Designing a nanobody against small serum protein 1-like

The target is small serum protein 1-like from Polypteridae: MMFLAWTLVFSFLGISHSELCIAGQSQMVVTEDGRYVIPTYCTDPFDETIYQSGTKWRTSNCMDCYCEMGGFECCQTKIDVPQNIPDDCIMEFDQNECKYWIFKMDNRSTPC

The starting nanobody, numbered sequentially along its chain, is: EVQLVESGGGLVQAGGSLRLSCVASGIPLWISTMAWYRQPPGNERDWVATIIARFIEYADSVKGRFTVSRDNAKNTLYLQMNSLEPEDTATYYCWDYLFDIWGQGTLVTVSS

All structures and effects on binding here come from computer prediction, and none has been measured.

The first design carries Y97N, and predicted affinity decreases. The binder's Tyr97, in CDR3, rests against the target's Glu19, Leu20, Gln76 and Lys78 and hydrogen bonds to the backbone of Ser18, Glu19, Leu20 and Gln76. The smaller asparagine keeps only Leu20 and Gln76, and the salt bridge from the binder's Asp100 to the target's Lys78 also disappears. Hydrogen bonding apparently cannot replace the ring's broad surface. The starting sequence remains the working design.

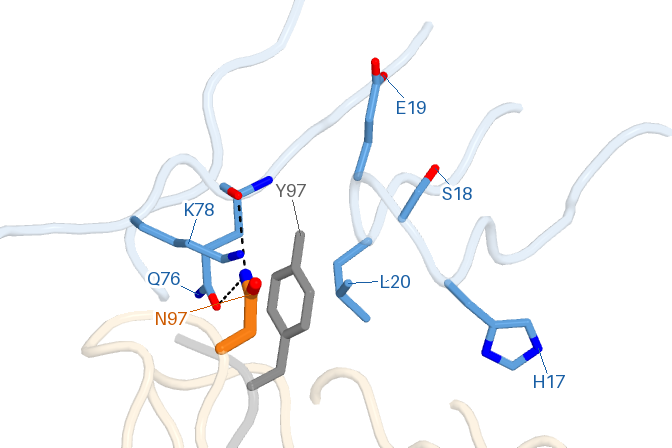
Y97N near the target's Glu19, Leu20, Gln76 and Lys78, with the old side chain gray, the new one orange and target residues blue. Only one of the repeated predictions is pictured each time, with dashes for its possible hydrogen bonds; some don't hold up in repeat predictions, and the text doesn't count them.

With W30R/I31V/A53T, the modelled interaction gets much weaker, and no reliable binding mode emerges. In CDR1, Trp30 lies against the target's Ser60, Asn61 and Gln95, and Ile31 against Asn61 and Phe93, while Ala53 in CDR2 touches Phe46. Losing nonpolar surface in CDR1 may hurt, but the three effects cannot be separated.

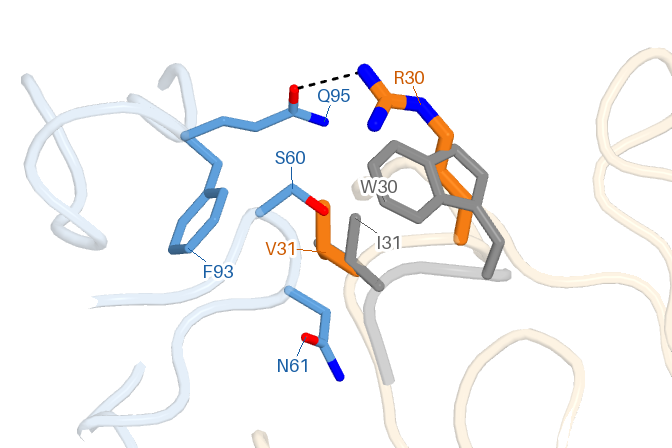
W30R and I31V beside the target's Ser60, Asn61, Phe93 and Gln95.

F99L underperforms badly in silico and leaves the complex uncertain. Phe99, in CDR3, sits in a hydrophobic patch formed by the target's Ile79, Val81, Phe93 and Tyr100. Leucine is also hydrophobic, so that property alone seems insufficient here.

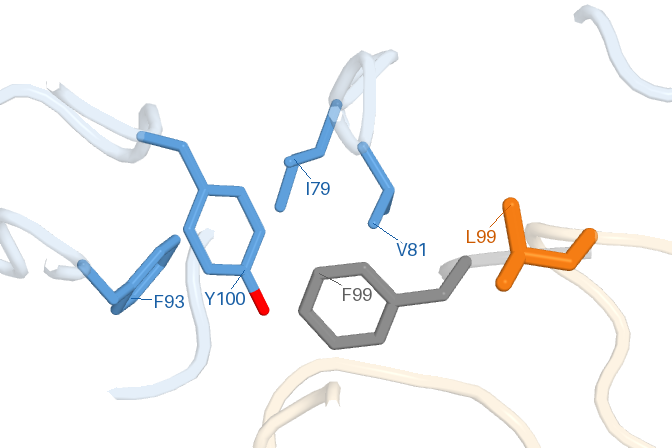
F99L among the target's Ile79, Val81, Phe93 and Tyr100.

For Y97S, predicted affinity falls sharply, with no dependable placement of the nanobody. Serine retains a hydroxyl but is much too short to span the target's Glu19, Leu20, Gln76 and Lys78 as tyrosine does. As with asparagine, the missing ring is the likely cost.

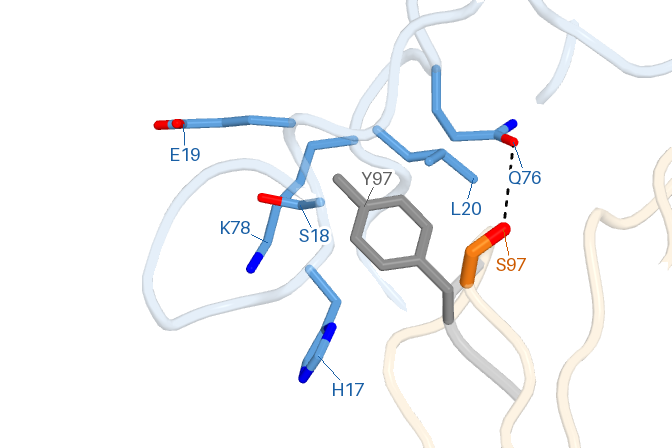
Y97S with the target's Glu19, Leu20, Gln76 and Lys78.

The combination W30Q/E57V/Y97M greatly weakens the modelled interaction, and the docking is unresolved. It removes the CDR1 tryptophan, changes the CDR2 glutamate lying against the target's Phe10, and puts a flexible chain in place of the ring at 97. Any of these could contribute, so methionine itself is not fairly tested.

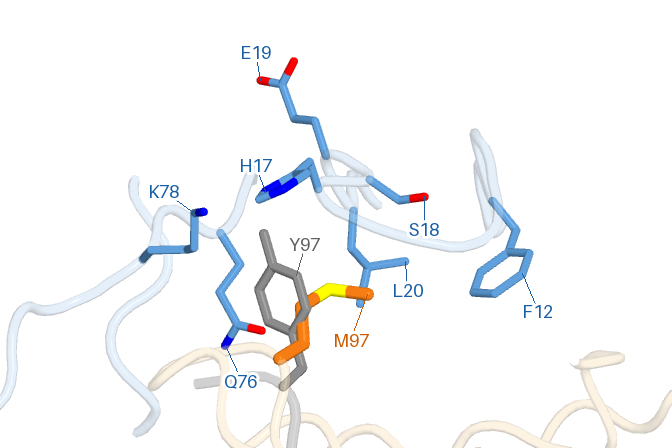
Y97M near the target's Ser18, Glu19, Leu20, Gln76 and Lys78.

I52F lowers predicted affinity. Ile52, in CDR2, nestles among the target's Phe10, Leu20 and Phe46. Phenylalanine keeps Phe46 but trades the other two for Ile22 and Met63, and the binder's Phe55 loses its own contact with Phe46. The ring probably takes up too much room and disturbs the packing nearby.

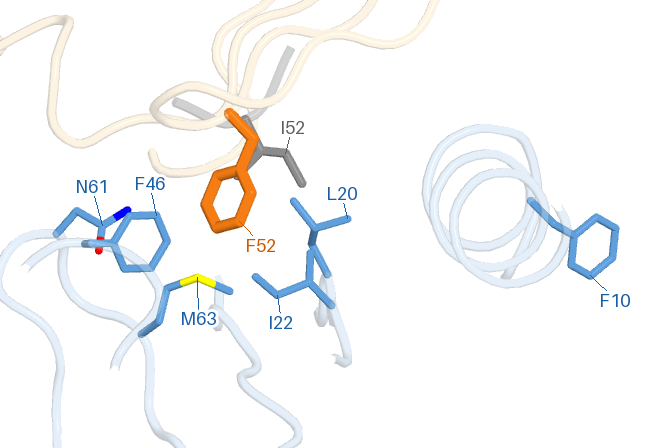
I52F among the target's Phe10, Leu20, Ile22, Phe46 and Met63.

When D100G is introduced, the modelled interaction becomes far weaker and no convincing complex forms. The binder's Asp100, in CDR3, makes a salt bridge with the target's Lys78. Glycine removes the charge and frees the backbone, and either could unsettle the loop.

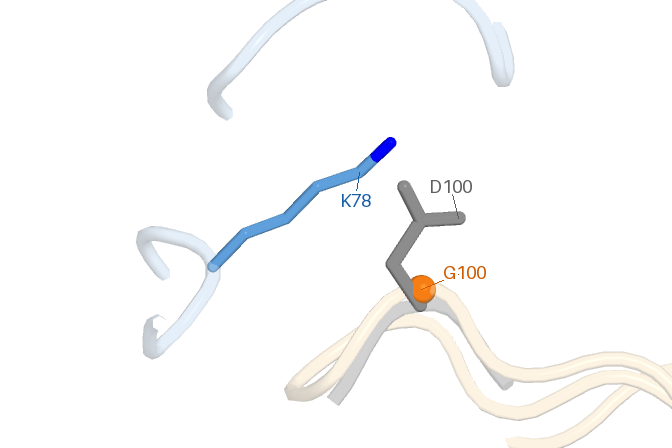
D100G near the target's Lys78, with the variant laid onto the earlier design's pose.

F99I outperforms the working design in silico by a wide margin. Isoleucine keeps the target's Ile79 and Val81 while giving up Phe93 and Tyr100. Other binder residues move in: Val2 meets Tyr100, Ile27 meets Phe93, and Ile31 reaches Cys62. A smaller side chain may let the nanobody settle closer, but leucine is the same size and fares poorly. Isoleucine's branch at the beta carbon, which favors an extended backbone, could explain the difference. F99I is carried forward.

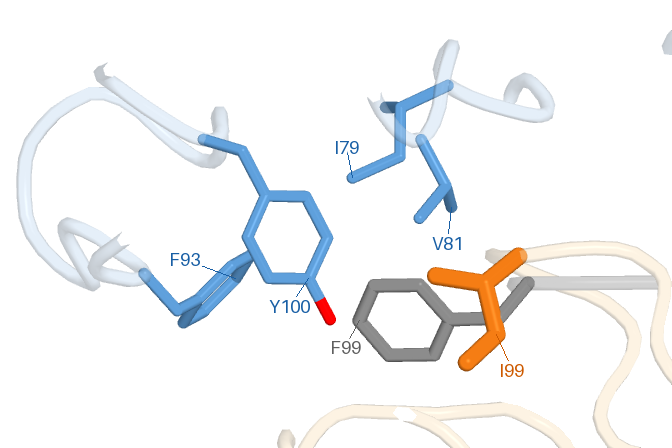
F99I beside the target's Ile79, Val81, Phe93 and Tyr100.

L98F brings a steep drop in predicted affinity, and the binding mode becomes uncertain. Leu98, in CDR3, touches the target's Gln76 and Ile79 and pairs backbone to backbone with Ile79. A larger ring may be hard to accommodate with the surrounding loops as they stand, though the contacts do not establish this.

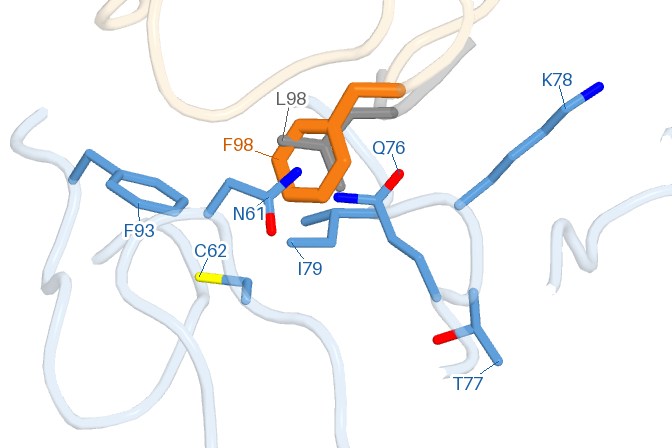
L98F near the target's Cys62, Gln76, Ile79 and Phe93.

S32Y/I56M/L98I strongly underperforms in silico, yielding no trustworthy complex. Ser32 in CDR1 only grazes the target's Gln76, and Ile56 in CDR2 has no consistent contact. The bulky tyrosine could crowd the interface, or isoleucine could disturb the backbone pairing with the target's Ile79, but no single cause is isolated.

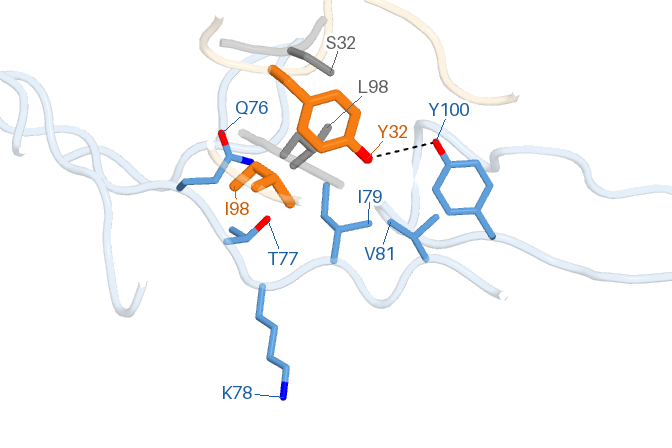
S32Y and L98I with the target's Gln76, Lys78 and Ile79.

After I27V, predicted affinity is essentially unchanged. The shorter CDR1 side chain leaves the target's Phe93 and just brushes Tyr100, while the binder's Pro28 takes over the Phe93 contact. That exchange may cover the loss. The working design keeps Ile27.

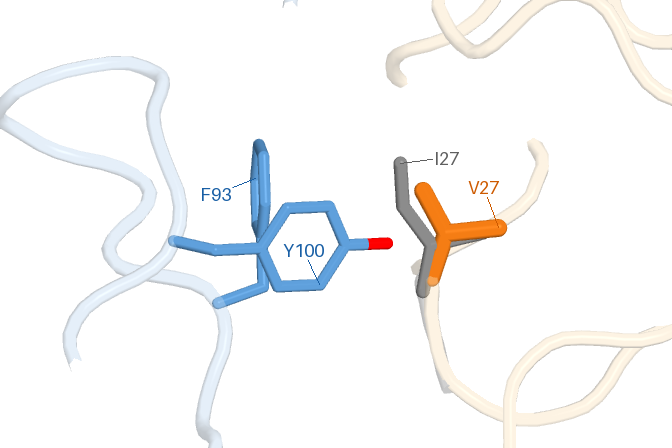
I27V beside the target's Phe93 and Tyr100.

With Y97F, the modelled interaction gets stronger. Tyrosine's hydrogen bonds vanish, yet the ring still lies against the target's Glu19, Leu20, Gln76 and Lys78, and now Ser18 too. The binder's Phe55 also picks up the target's Trp6. Together with the asparagine and serine results, this suggests that the ring is what matters, and the hydroxyl may not repay the cost of shedding its water. Y97F joins the working design.

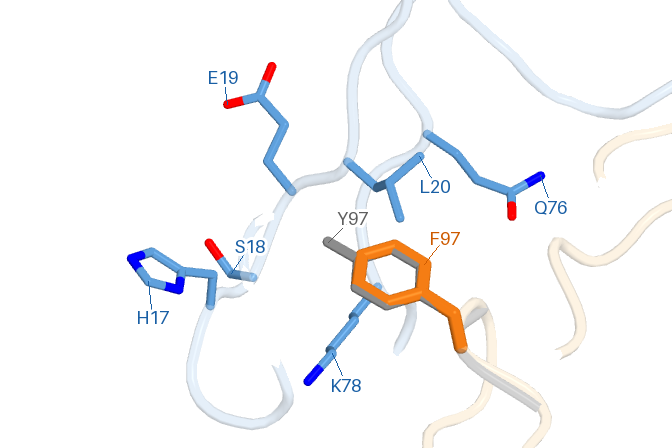
Y97F against the target's Ser18, Glu19, Leu20, Gln76 and Lys78.

A53G/R54K/L98F increases predicted affinity. Phe98 preserves leucine's contacts and backbone pairing and adds the target's Cys62, Thr77 and Phe93. CDR2 partly lets go: Gly53 only skims the target's Phe46, and Lys54 lacks arginine's hydrogen bonds to the backbone of Pro45 and Phe46. Elsewhere, the binder's Ile52 gains Met63 and Trp30 loses Ser60.

L98F alone fared very poorly before, so its effect appears to depend on context. The CDR2 changes, the newly present Phe97, or both may allow the ring to fit. None of the three substitutions can take sole credit, and all are carried forward.

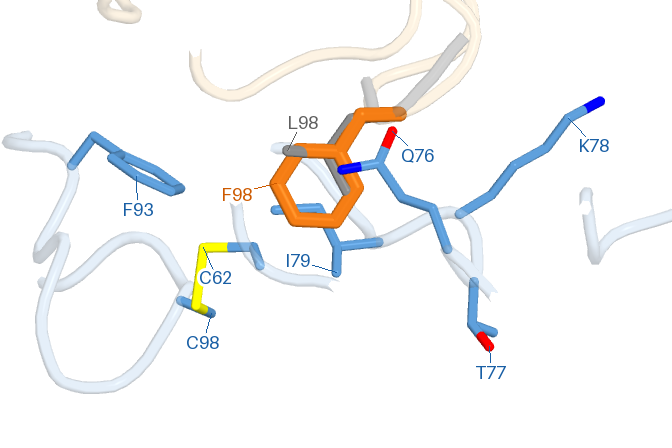
L98F among the target's Cys62, Gln76, Thr77, Ile79 and Phe93.

T33V weakens the modelled interaction drastically, leaving no well-defined complex. Thr33, in CDR1, touches the target's Leu20 and hydrogen bonds to Gln76 through both its backbone and its side chain. Valine has nearly the same shape, with a methyl in place of the hydroxyl, which points to the side-chain hydrogen bond as the important loss.

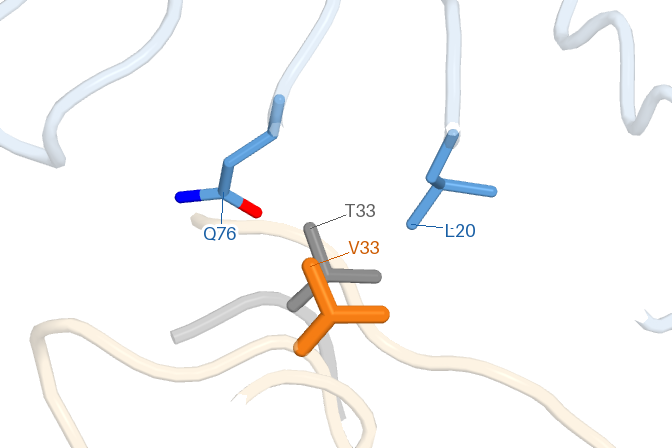
T33V beside the target's Leu20 and Gln76.

I52V performs about as well in silico as the working design. Valine retains the target's Phe10, Phe46 and Met63 and exchanges Leu20 for Ile22. This pocket seems to accept a slightly smaller branched residue more readily than a ring. Ile52 stays.

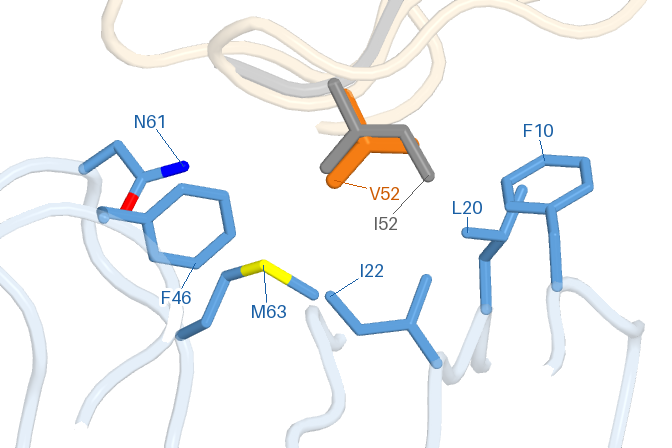
I52V among the target's Phe10, Leu20, Ile22, Phe46 and Met63.

For W30Y/T33I/E57D, predicted affinity decreases greatly, and the nanobody finds no reliable position. The substitutions shrink the ring against the target's Gln95, remove the hydroxyl bonded to Gln76, and shorten the side chain on Phe10. Given the T33V result, the missing hydroxyl may be enough, although the other changes could contribute.

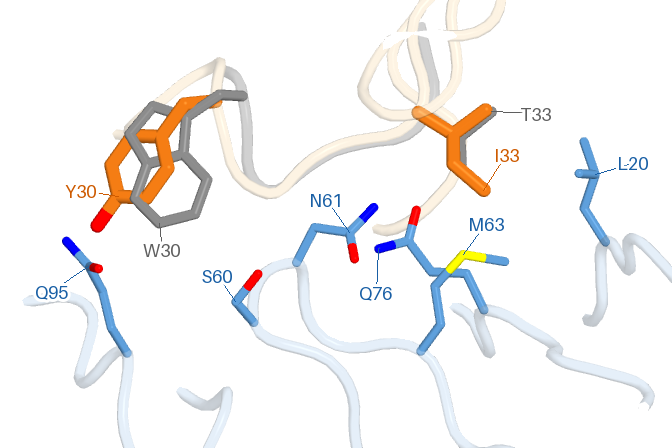
W30Y and T33I near the target's Leu20, Gln76 and Gln95, with the variant laid onto the earlier design's pose.

I99V leaves the modelled interaction about as strong as before. In the working design, Ile99 by now touches the target's Tyr100 as well as Ile79 and Val81. Valine keeps all of these, though the binder's Ile27 slips off Phe93. Valine is also beta-branched, supporting the idea that this shape suits the site. Ile99 is retained.

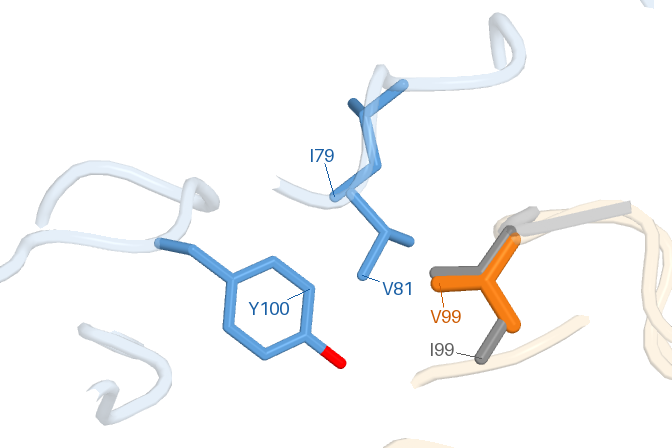
I99V beside the target's Ile79, Val81 and Tyr100.

The best design overall carries A53G/R54K/Y97F/L98F/F99I. It far outperforms the starting nanobody in silico, and its interface is predicted with confidence.

Its sequence is: EVQLVESGGGLVQAGGSLRLSCVASGIPLWISTMAWYRQPPGNERDWVATIIGKFIEYADSVKGRFTVSRDNAKNTLYLQMNSLEPEDTATYYCWDFFIDIWGQGTLVTVSS

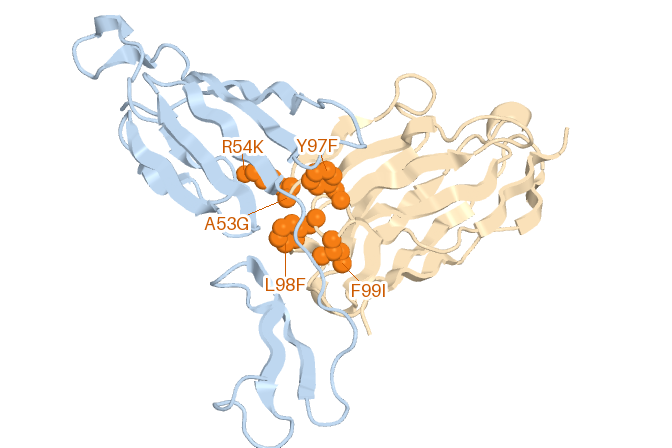
The whole final complex, with the target pale blue, the binder pale orange and the side chains that differ from the start as orange spheres.

The predictions favor a largely hydrophobic CDR3 supported by well-placed polar contacts. Binder position 97 wants an aromatic ring, preferably phenylalanine, across the target's Ser18 to Leu20, Gln76 and Lys78. Position 99 wants isoleucine or valine against the target's Ile79 and Val81. Position 98 pairs with the backbone of the target's Ile79, and phenylalanine there is favored only in the company of Gly53, Lys54 and Phe97. The polar residues to preserve are the binder's Thr33, bonded to the target's Gln76, and Asp100, paired with Lys78.

Around this core, the models favor isoleucine or valine at binder position 52, in the pocket by the target's Phe10 and Phe46, and accept either at 27. Trp30 and Ile31 are sensible to keep, though neither is tested alone. The predictions argue against small polar residues at 97, leucine or a return to phenylalanine at 99, a bulky ring at 52, and any loss of the hydroxyl at 33 or the acidic side chain at 100.